# Self-study: what a mitochondrial translocase subunit wants from a minibinder

The target is a mitochondrial import inner membrane translocase subunit from Trichoderma, possibly one domain of it. Proteins of this kind help other proteins reach or cross the inner mitochondrial membrane. Every structure and outcome below is computed from modelled interfaces; none is measured in an experiment.

Target sequence: MDMLTSAEQRTLEQRMQKRQVKEFVGAFGGLTEHCFVSCVDDFTSKSLSSKETGCLNRCVLKWMATQRRVSERFQEHNAQITQQMQK

Starting binder, 92 residues: MDEEFEKELRELYLFFNALKHLQNVVVEPAEKSEGDKSLYVIILKEIKKNYDFLIKKAKELLEKYNDEEVKEILEKMEKRREEVEEVLKKLS

Predicted structure:
């Protein structure tokens, strides 16, 4: 019987934990599901580590910045179209 | 101590603490923003829905084990959900 190395066992446990997080937050939507699956990785504790809270902060801020850039790009594109139509 | 109970309680705390963190990050800029608030409203409504899900899970766990710590976290979840609802009223 082939035994997993410690690294292989840790990798398998992490994949199972990530799947469990996804199943638990499956009713969550959008941003919160994405950020929790990406950032929460220590299920042996009731509290978040500073690494996990930092990850959540960056995840939320990145999403908000992306949404604002998309809005700005649409406004820039519309202005370019309007300029071309006036030629 | 039931291993299944301890795992479920740990998950409730973990995700409740994650939601509290997101709520804390979002509420201050949502209330202070002078521009379009629609993005903050979307996020806060999502957080409220997630509290509803956690509250449901906490009630299921409380029914199964009738544990005082579960009752305590459930009350905190309900208070946090109410705080999100109050912020949403201010933004409307």

The site combines three surfaces of the target. A greasy helical surface includes Phe24, Phe28, Leu31, Phe36, Val60 and Met64. A loop running from Val40 to Leu48 offers backbone groups and Lys46. Nearby helices add polar and charged residues such as Gln17, Glu52 and Asn57. The binder covers the site mainly with its first two helices.

In each round, mutations are made to the baseline, the best design so far. Try to guess each outcome before reading the prediction.

## 1. Positions 46 and 50

Glutamine in place of Glu46 and aspartate in place of Asn50 both fall on the binder's helix 2. Glu46 lies against the target's Gly29, Gly30 and Thr32 and hydrogen-bonds to the backbone of Gly30, Leu31 and Thr32. Asn50 touches the target's Phe28 and hydrogen-bonds to Thr32. What does the pair do?

Prediction: predicted binding is improved, and the pair joins the baseline. Gln46 now hydrogen-bonds to the backbone of the target's Gly29, while Asp50 keeps its bond to Thr32 and also packs against it. The contacts do not show which mutation helps.

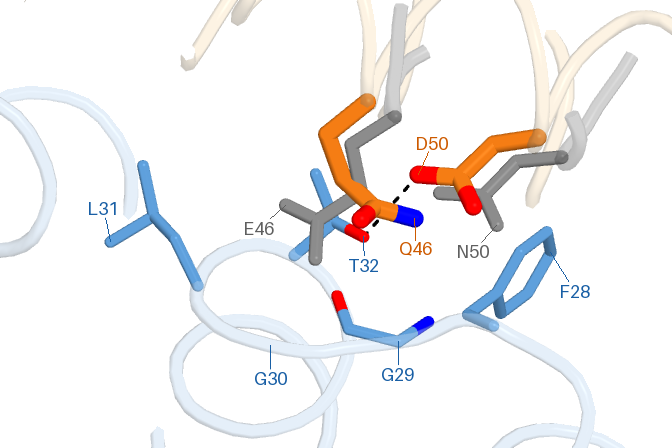
Glutamine in place of Glu46 and aspartate in place of Asn50, with old side chains gray, new ones orange, and the target's Phe28, Gly29, Gly30, Leu31 and Thr32 blue. Here and below, any dashes link polar atoms that lie close in one sampled model; only those that persist from model to model count as bonds in the text.

## 2. Positions 14, 43 and 47

Lysine replaces Leu14 on helix 1, histidine replaces Ile43 and valine replaces Ile47 on helix 2. Leu14 sits against the target's Val40, Phe43 and Leu48. Ile43 meets the target's Leu31, Trp63 and Met64, and Ile47 only grazes Thr32. Can a charged side chain work at position 14?

Prediction: computed binding goes up, and all three mutations are carried forward. Lys14 still touches the target's Val40 and Phe43, hydrogen-bonds to the backbone of Asp42 and Ser47, and forms a salt bridge with Glu52. His43 keeps Leu31 and Met64; Val47 has no lasting contact. The new charge pairing is a plausible cause, though the round does not isolate it.

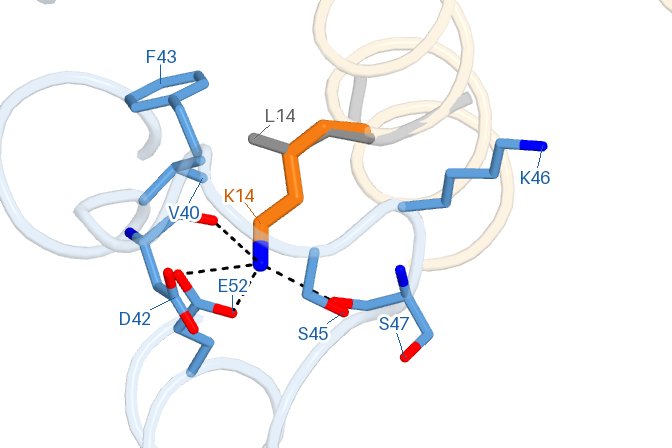
Lysine in place of Leu14, near the target's Val40, Asp42, Phe43, Ser45, Lys46, Ser47 and Glu52.

## 3. Positions 11 and 22

Glutamine in place of Glu11 comes with asparagine in place of Leu22, both on helix 1. Glu11 has only marginal contact with the target's Phe43. Leu22 nestles against the target's Leu31, Thr32 and Val60. How does the interface respond to a polar residue at 22?

Prediction: predicted binding is greatly reduced, so the baseline stays. Gln11 gains contact with the target's Phe24, but Asn22 makes only weak contacts around its pocket. A likely reason is that polar asparagine suits these greasy surroundings poorly, although two mutations changed at once.

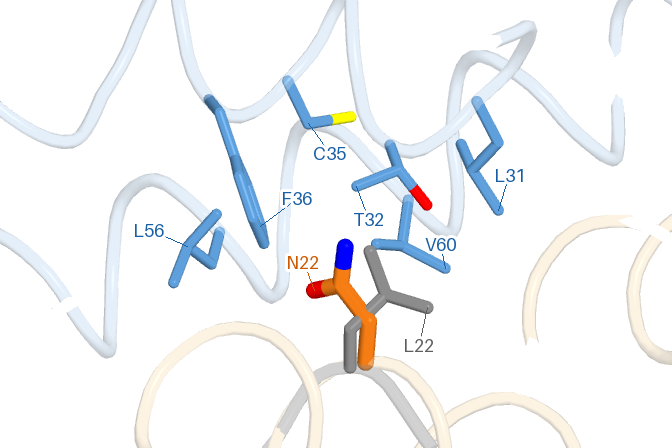
Asparagine in place of Leu22, near the target's Leu31, Thr32, Cys35, Phe36, Leu56 and Val60.

## 4. Positions 11, 21 and 22

This round puts leucine in place of Glu11, tyrosine in place of His21 and arginine in place of Leu22. Glu11 and Leu22 have the contacts described in round 3. His21 touches the target's Leu48, Thr53 and Leu56 and hydrogen-bonds to Asn57. Does the trio hold the interface together?

Prediction: computed binding goes down sharply, and none of the three is kept. The model finds no reliable placement, so there are no new contacts to interpret. Arginine's charge in the greasy pocket may contribute, but the three effects cannot be separated.

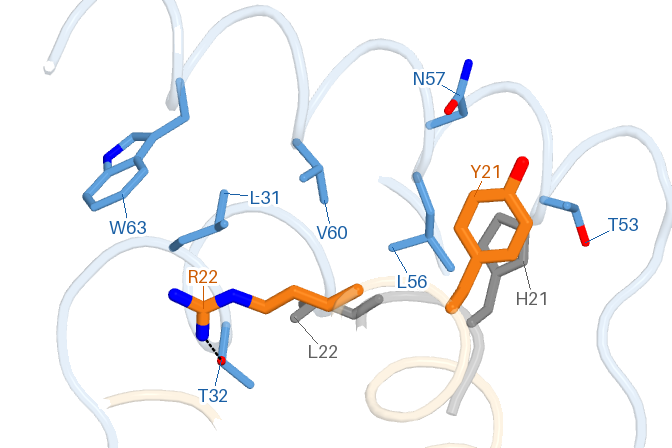
Tyrosine in place of His21 and arginine in place of Leu22, near the target's Leu31, Thr32, Thr53, Leu56, Asn57, Val60 and Trp63.

## 5. Positions 15 and 18

Methionine replaces Phe15 and lysine replaces Ala18. Phe15 is surrounded by the target's Phe24, Val25, Phe28, Phe36 and Phe43; little Ala18 rests on Phe36. Is there room for these changes?

Prediction: the pair leaves predicted binding much reduced, and the baseline is unchanged. Again the binder has no dependable modelled position. One possible reason is that lysine brings length and charge to a spot held by a small, nonpolar residue, but the methionine may matter as much.

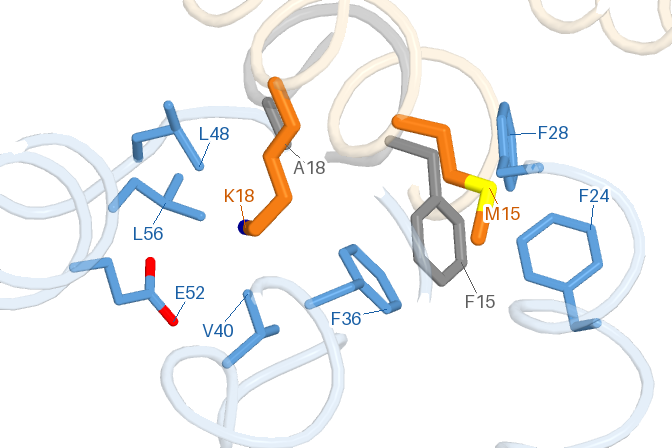
Methionine in place of Phe15 and lysine in place of Ala18, near the target's Phe24, Phe28, Phe36, Val40, Leu48, Glu52 and Leu56.

## 6. Positions 15 and 19

Methionine again replaces Phe15, now with phenylalanine in place of Leu19. Phe15 has the same five target neighbors as before, and Leu19 leans on the target's Phe36. Can an aromatic ring at 19 make up for losing one at 15?

Prediction: no; computed binding falls steeply, and both mutations are dropped. Met15 keeps only the target's Phe36, while Phe19 touches Thr32 and Phe36. The loss of aromatic contact at 15 probably hurts, yet the change at 19 could share the blame.

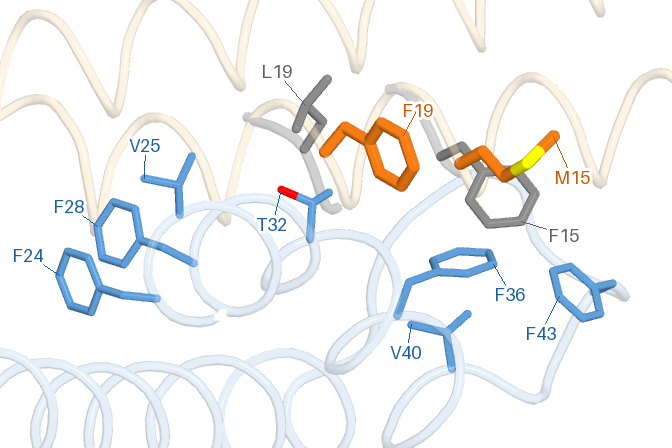
Methionine in place of Phe15 and phenylalanine in place of Leu19, near the target's Phe24, Val25, Phe28, Thr32, Phe36, Val40 and Phe43.

## 7. Positions 10 and 40

Alanine replaces Arg10 on helix 1, and phenylalanine replaces Tyr40 on helix 2. Arg10 hydrogen-bonds to the backbone of the target's Phe43 and lies along Thr44, Ser45 and Lys46. Tyr40 touches the target's Met64. What do these two trims cost or save?

Prediction: predicted binding is far lower, and the baseline stands. Ala10 has only faint contact with the loop, whereas Phe40 still meets the target's Met64. This points toward the shortened side chain at 10, without proving it.

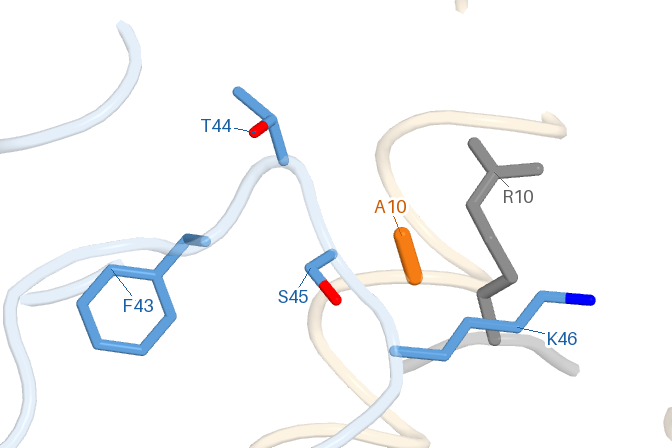
Alanine in place of Arg10, near the target's Phe43, Thr44, Ser45 and Lys46.

## 8. Positions 7 and 13

Arginine in place of Lys7 and valine in place of Tyr13 are tried together on helix 1. Lys7 has no lasting target contact, and Tyr13 rests on the target's Lys46. Does either end of this stretch have something to gain?

Prediction: predicted binding is improved, and both mutations enter the baseline. Arg7 hydrogen-bonds to the target's Gln20, Val13 keeps its contact with Lys46, and the binder's Lys14 now touches Lys46 too. The new hydrogen bond may help, but the gain belongs to the pair.

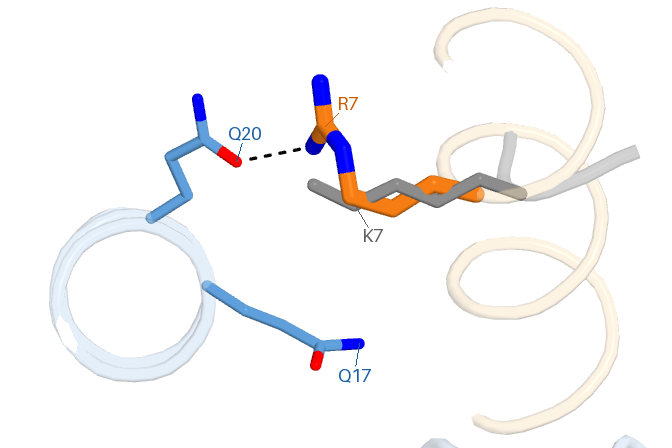
Arginine in place of Lys7, near the target's Gln17 and Gln20.

## 9. Position 50

Histidine replaces Asp50, alone. The aspartate touches the target's Phe28 and Thr32, and hydrogen-bonds to Thr32 and to the backbone of Gly29. Will another polar side chain serve?

Prediction: computed binding drops heavily, and Asp50 remains. The model no longer places the binder with confidence. As the only mutation, histidine accounts for the result; its bulkier ring probably cannot replace a small acidic group here.

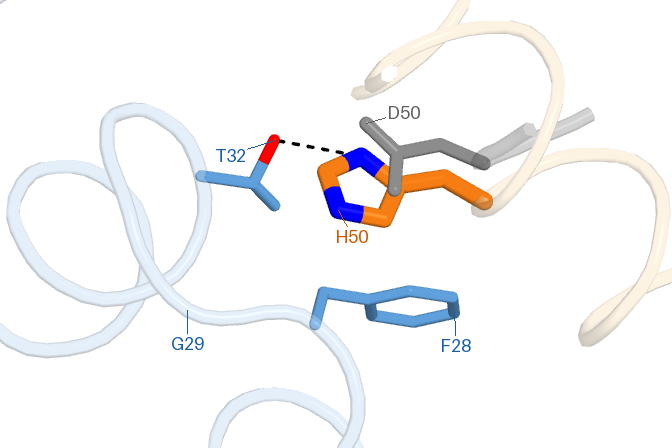
Histidine in place of Asp50, near the target's Phe28, Gly29 and Thr32.

## 10. Positions 14, 22 and 69

Threonine replaces Lys14, isoleucine replaces Leu22 and, on helix 3, isoleucine replaces Glu69. Lys14 has the loop contacts and the salt bridge to the target's Glu52 seen in round 2. Leu22 touches the target's Leu31, Thr32 and Val60, and Glu69 forms a salt bridge with Lys46. How much do these changes matter together?

Prediction: a great deal; predicted binding is strongly reduced, and the baseline is kept. Thr14 touches the target's Phe43 and hydrogen-bonds to the backbone of Ser45. Ile22 still has greasy neighbors, but Ile69 has no lasting contact. Losing two salt bridges is a reasonable suspect, though the mutations are not separated.

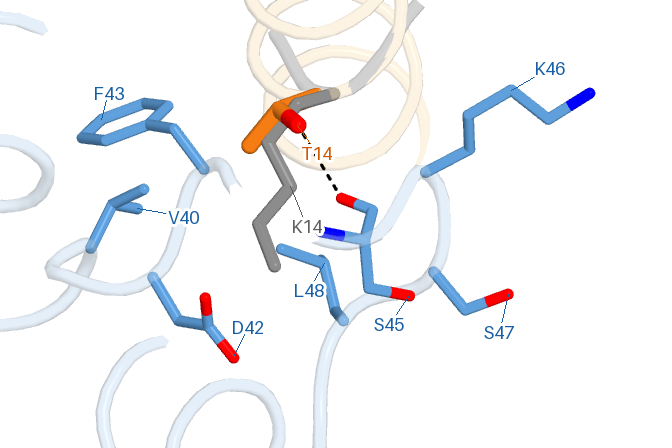
Threonine in place of Lys14, near the target's Val40, Asp42, Phe43, Ser45, Lys46, Ser47 and Leu48.

## 11. Position 54

Tyrosine in place of Leu54 is the sole mutation, on helix 2. The leucine sits against the target's Phe24 and Phe28. Does an aromatic partner suit these two rings better?

Prediction: computed binding goes down by a wide margin, so Leu54 stays. Tyr54 touches the target's Phe36 instead, and Phe15 of the binder loses Val25. The larger, partly polar side chain probably does not fit where leucine did.

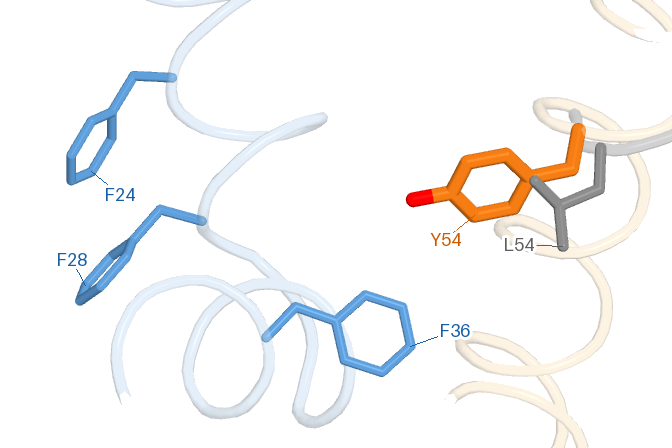
Tyrosine in place of Leu54, near the target's Phe24, Phe28 and Phe36.

## 12. Positions 53 and 54

Isoleucine replaces Phe53 and asparagine replaces Leu54. Phe53 contacts the target's Phe24, Ala27 and Phe28; Leu54 contacts the same two phenylalanines. What happens when both neighbors change?

Prediction: predicted binding is much worse, and neither mutation is retained. Ile53 keeps the target's Ala27 and Phe28 but loses Phe24, and Asn54 has only slight contact. Less greasy contact is the likely reason, with the shares of the two mutations unknown.

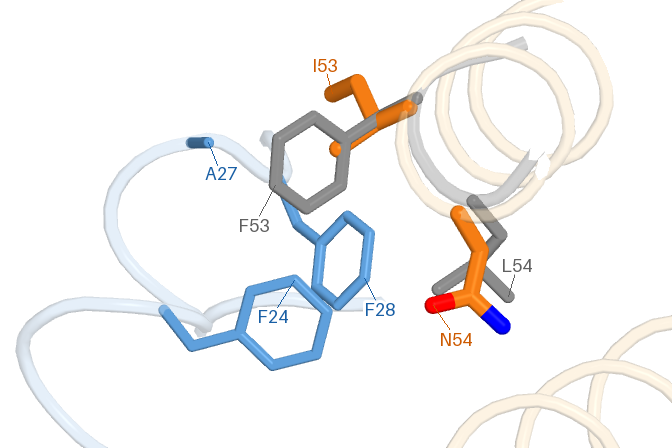
Isoleucine in place of Phe53 and asparagine in place of Leu54, near the target's Phe24, Ala27 and Phe28.

## 13. Positions 21 and 41

Isoleucine replaces both His21 and Val41. His21 still touches the target's Leu48, Thr53 and Leu56 and hydrogen-bonds to Asn57, while Val41 has no lasting target contact. Is a greasy residue enough at 21?

Prediction: predicted binding is reduced, and the baseline does not move. Ile21 retains only the target's Leu56, and Ile41 remains without a contact. The lost neighbors and hydrogen bond at 21 offer a likely explanation, although 41 also changed.

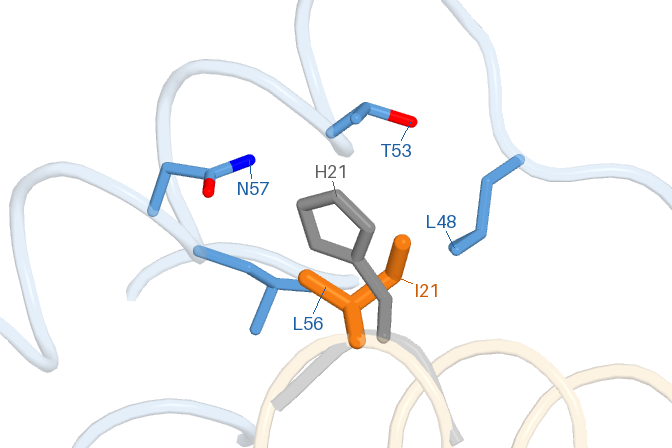
Isoleucine in place of His21, near the target's Leu48, Thr53, Leu56 and Asn57.

## 14. Position 11

Leucine replaces Glu11, this time alone. In the current baseline, Glu11 hydrogen-bonds to the target's Gln17 and touches Val21. Is that bond worth more than a greasy side chain?

Prediction: computed binding goes up, and Leu11 becomes part of the baseline. It reaches the target's Gln20, Val21, Phe24 and Phe43. Nearby, the binder's Arg7 gains a salt bridge with the target's Glu13. Leucine probably suits this largely nonpolar patch better than a charged residue.

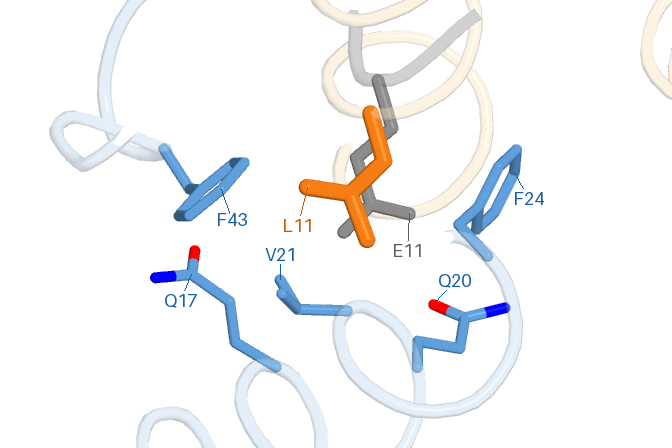
Leucine in place of Glu11, near the target's Gln17, Gln20, Val21, Phe24 and Phe43.

## 15. Position 39

Glutamine replaces Leu39 at the start of helix 2. The leucine touches the target's Gln67 and Arg68. Does a polar residue do better among polar neighbors?

Prediction: predicted binding is essentially unchanged, and the baseline keeps Leu39. Gln39 holds on to the target's Arg68 but not Gln67, which the binder's His43 now touches. Such small exchanges may simply balance out.

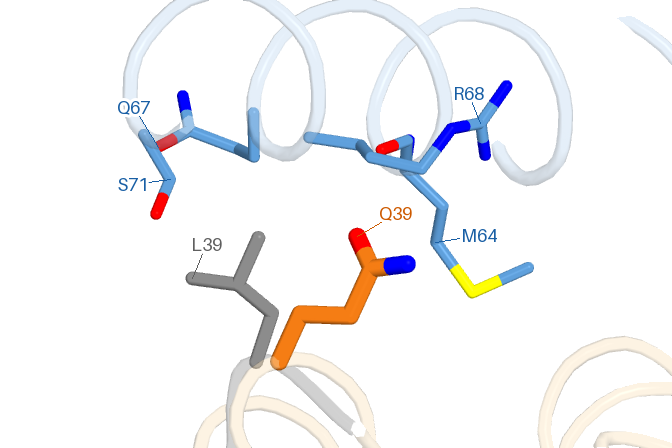
Glutamine in place of Leu39, near the target's Met64, Gln67, Arg68 and Ser71.

## 16. Positions 22 and 36

Phenylalanine replaces Leu22, and alanine replaces Asp36 in a binder loop. Leu22 now touches the target's Leu31, Thr32, Phe36 and Val60; Asp36 only skims Arg68. Can the pocket at 22 take a larger greasy group?

Prediction: computed binding goes down, and the mutations are not adopted. Phe22 touches the same four target residues, and Ala36 still skims Arg68. The contacts therefore do not explain the loss.

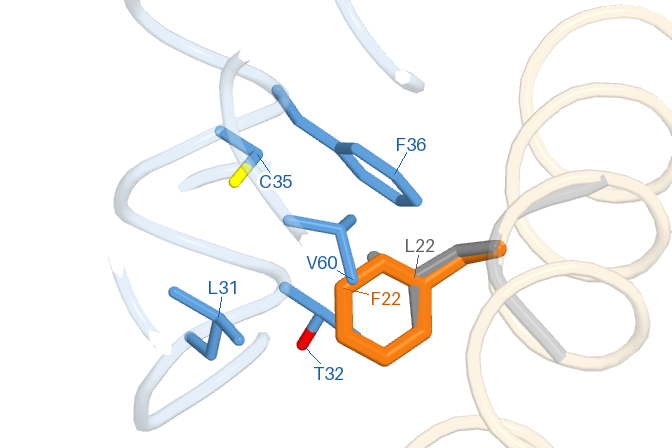
Phenylalanine in place of Leu22, near the target's Leu31, Thr32, Cys35, Phe36 and Val60.

## 17. Positions 21 and 36

Phenylalanine replaces His21, and serine replaces Asp36. His21 has the same contacts as in round 13, including its hydrogen bond to the target's Asn57, and Asp36 again only skims Arg68. Does an aromatic ring without that bond suffice?

Prediction: predicted binding is about the same, so the baseline stays as it is. Phe21 packs against the target's Leu48, Thr53, Leu56 and Asn57, while Ser36 has no lasting contact. The ring's packing may offset the lost hydrogen bond.

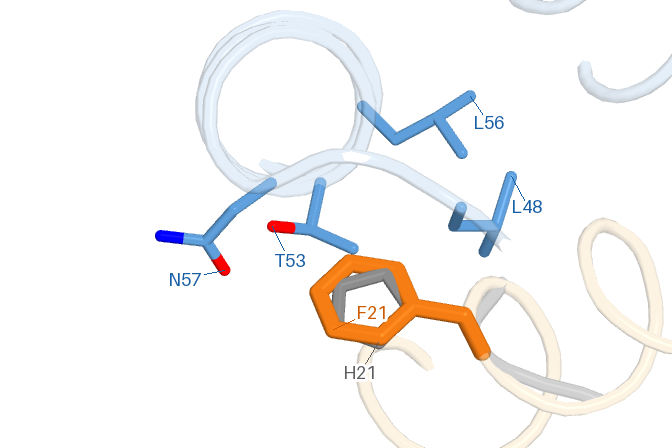
Phenylalanine in place of His21, near the target's Leu48, Thr53, Leu56 and Asn57.

## The best design

The best design is the baseline set in round 14. Its predicted binding is far better than the start's, and its modelled interface is confident.

Final binder: MDEEFERELRLLVKFFNALKHLQNVVVEPAEKSEGDKSLYVIHLKQVKKDYDFLIKKAKELLEKYNDEEVKEILEKMEKRREEVEEVLKKLS

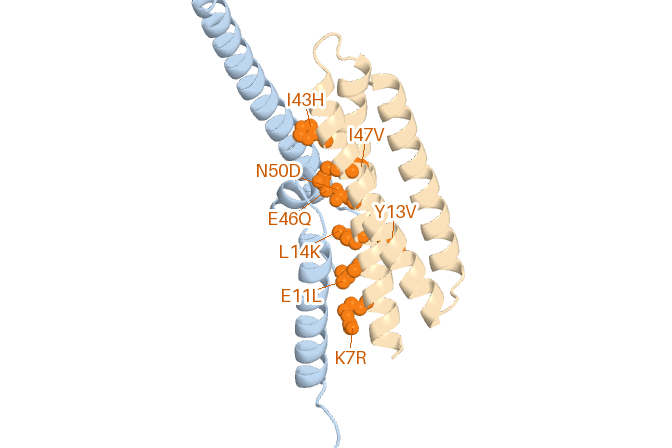
The whole final complex, with the target pale blue, the binder pale orange, and side chains that differ from the start shown as orange spheres.

## What this target wants from a binder

The predictions favor a greasy core on the binder: Phe15, Leu22, Phe53 and Leu54 against the target's phenylalanines and their neighbors. The evidence is firmest at 54, where tyrosine fails alone. At 15, 22 and 53, every replacement tried lowers predicted binding, but always alongside another mutation. Leucine at 11 extends this core, and a single mutation supports it.

Around the core, the predictions favor specific polar partners. Asp50 suits the target's Gly29 and Thr32, and histidine there fails alone. Arg10 and Lys14 appear to suit the loop, with Lys14 also pairing with the target's Glu52, though their effects were never isolated. Position 21 seems to accept histidine or phenylalanine but not isoleucine, and position 39 tolerates leucine or glutamine.

What to avoid, on these predictions, is a bulky ring at 50 or tyrosine at 54. Polar or charged groups in the pocket at 22 and a shortened side chain at 10 also look risky, with the doubt that comes from combined mutations.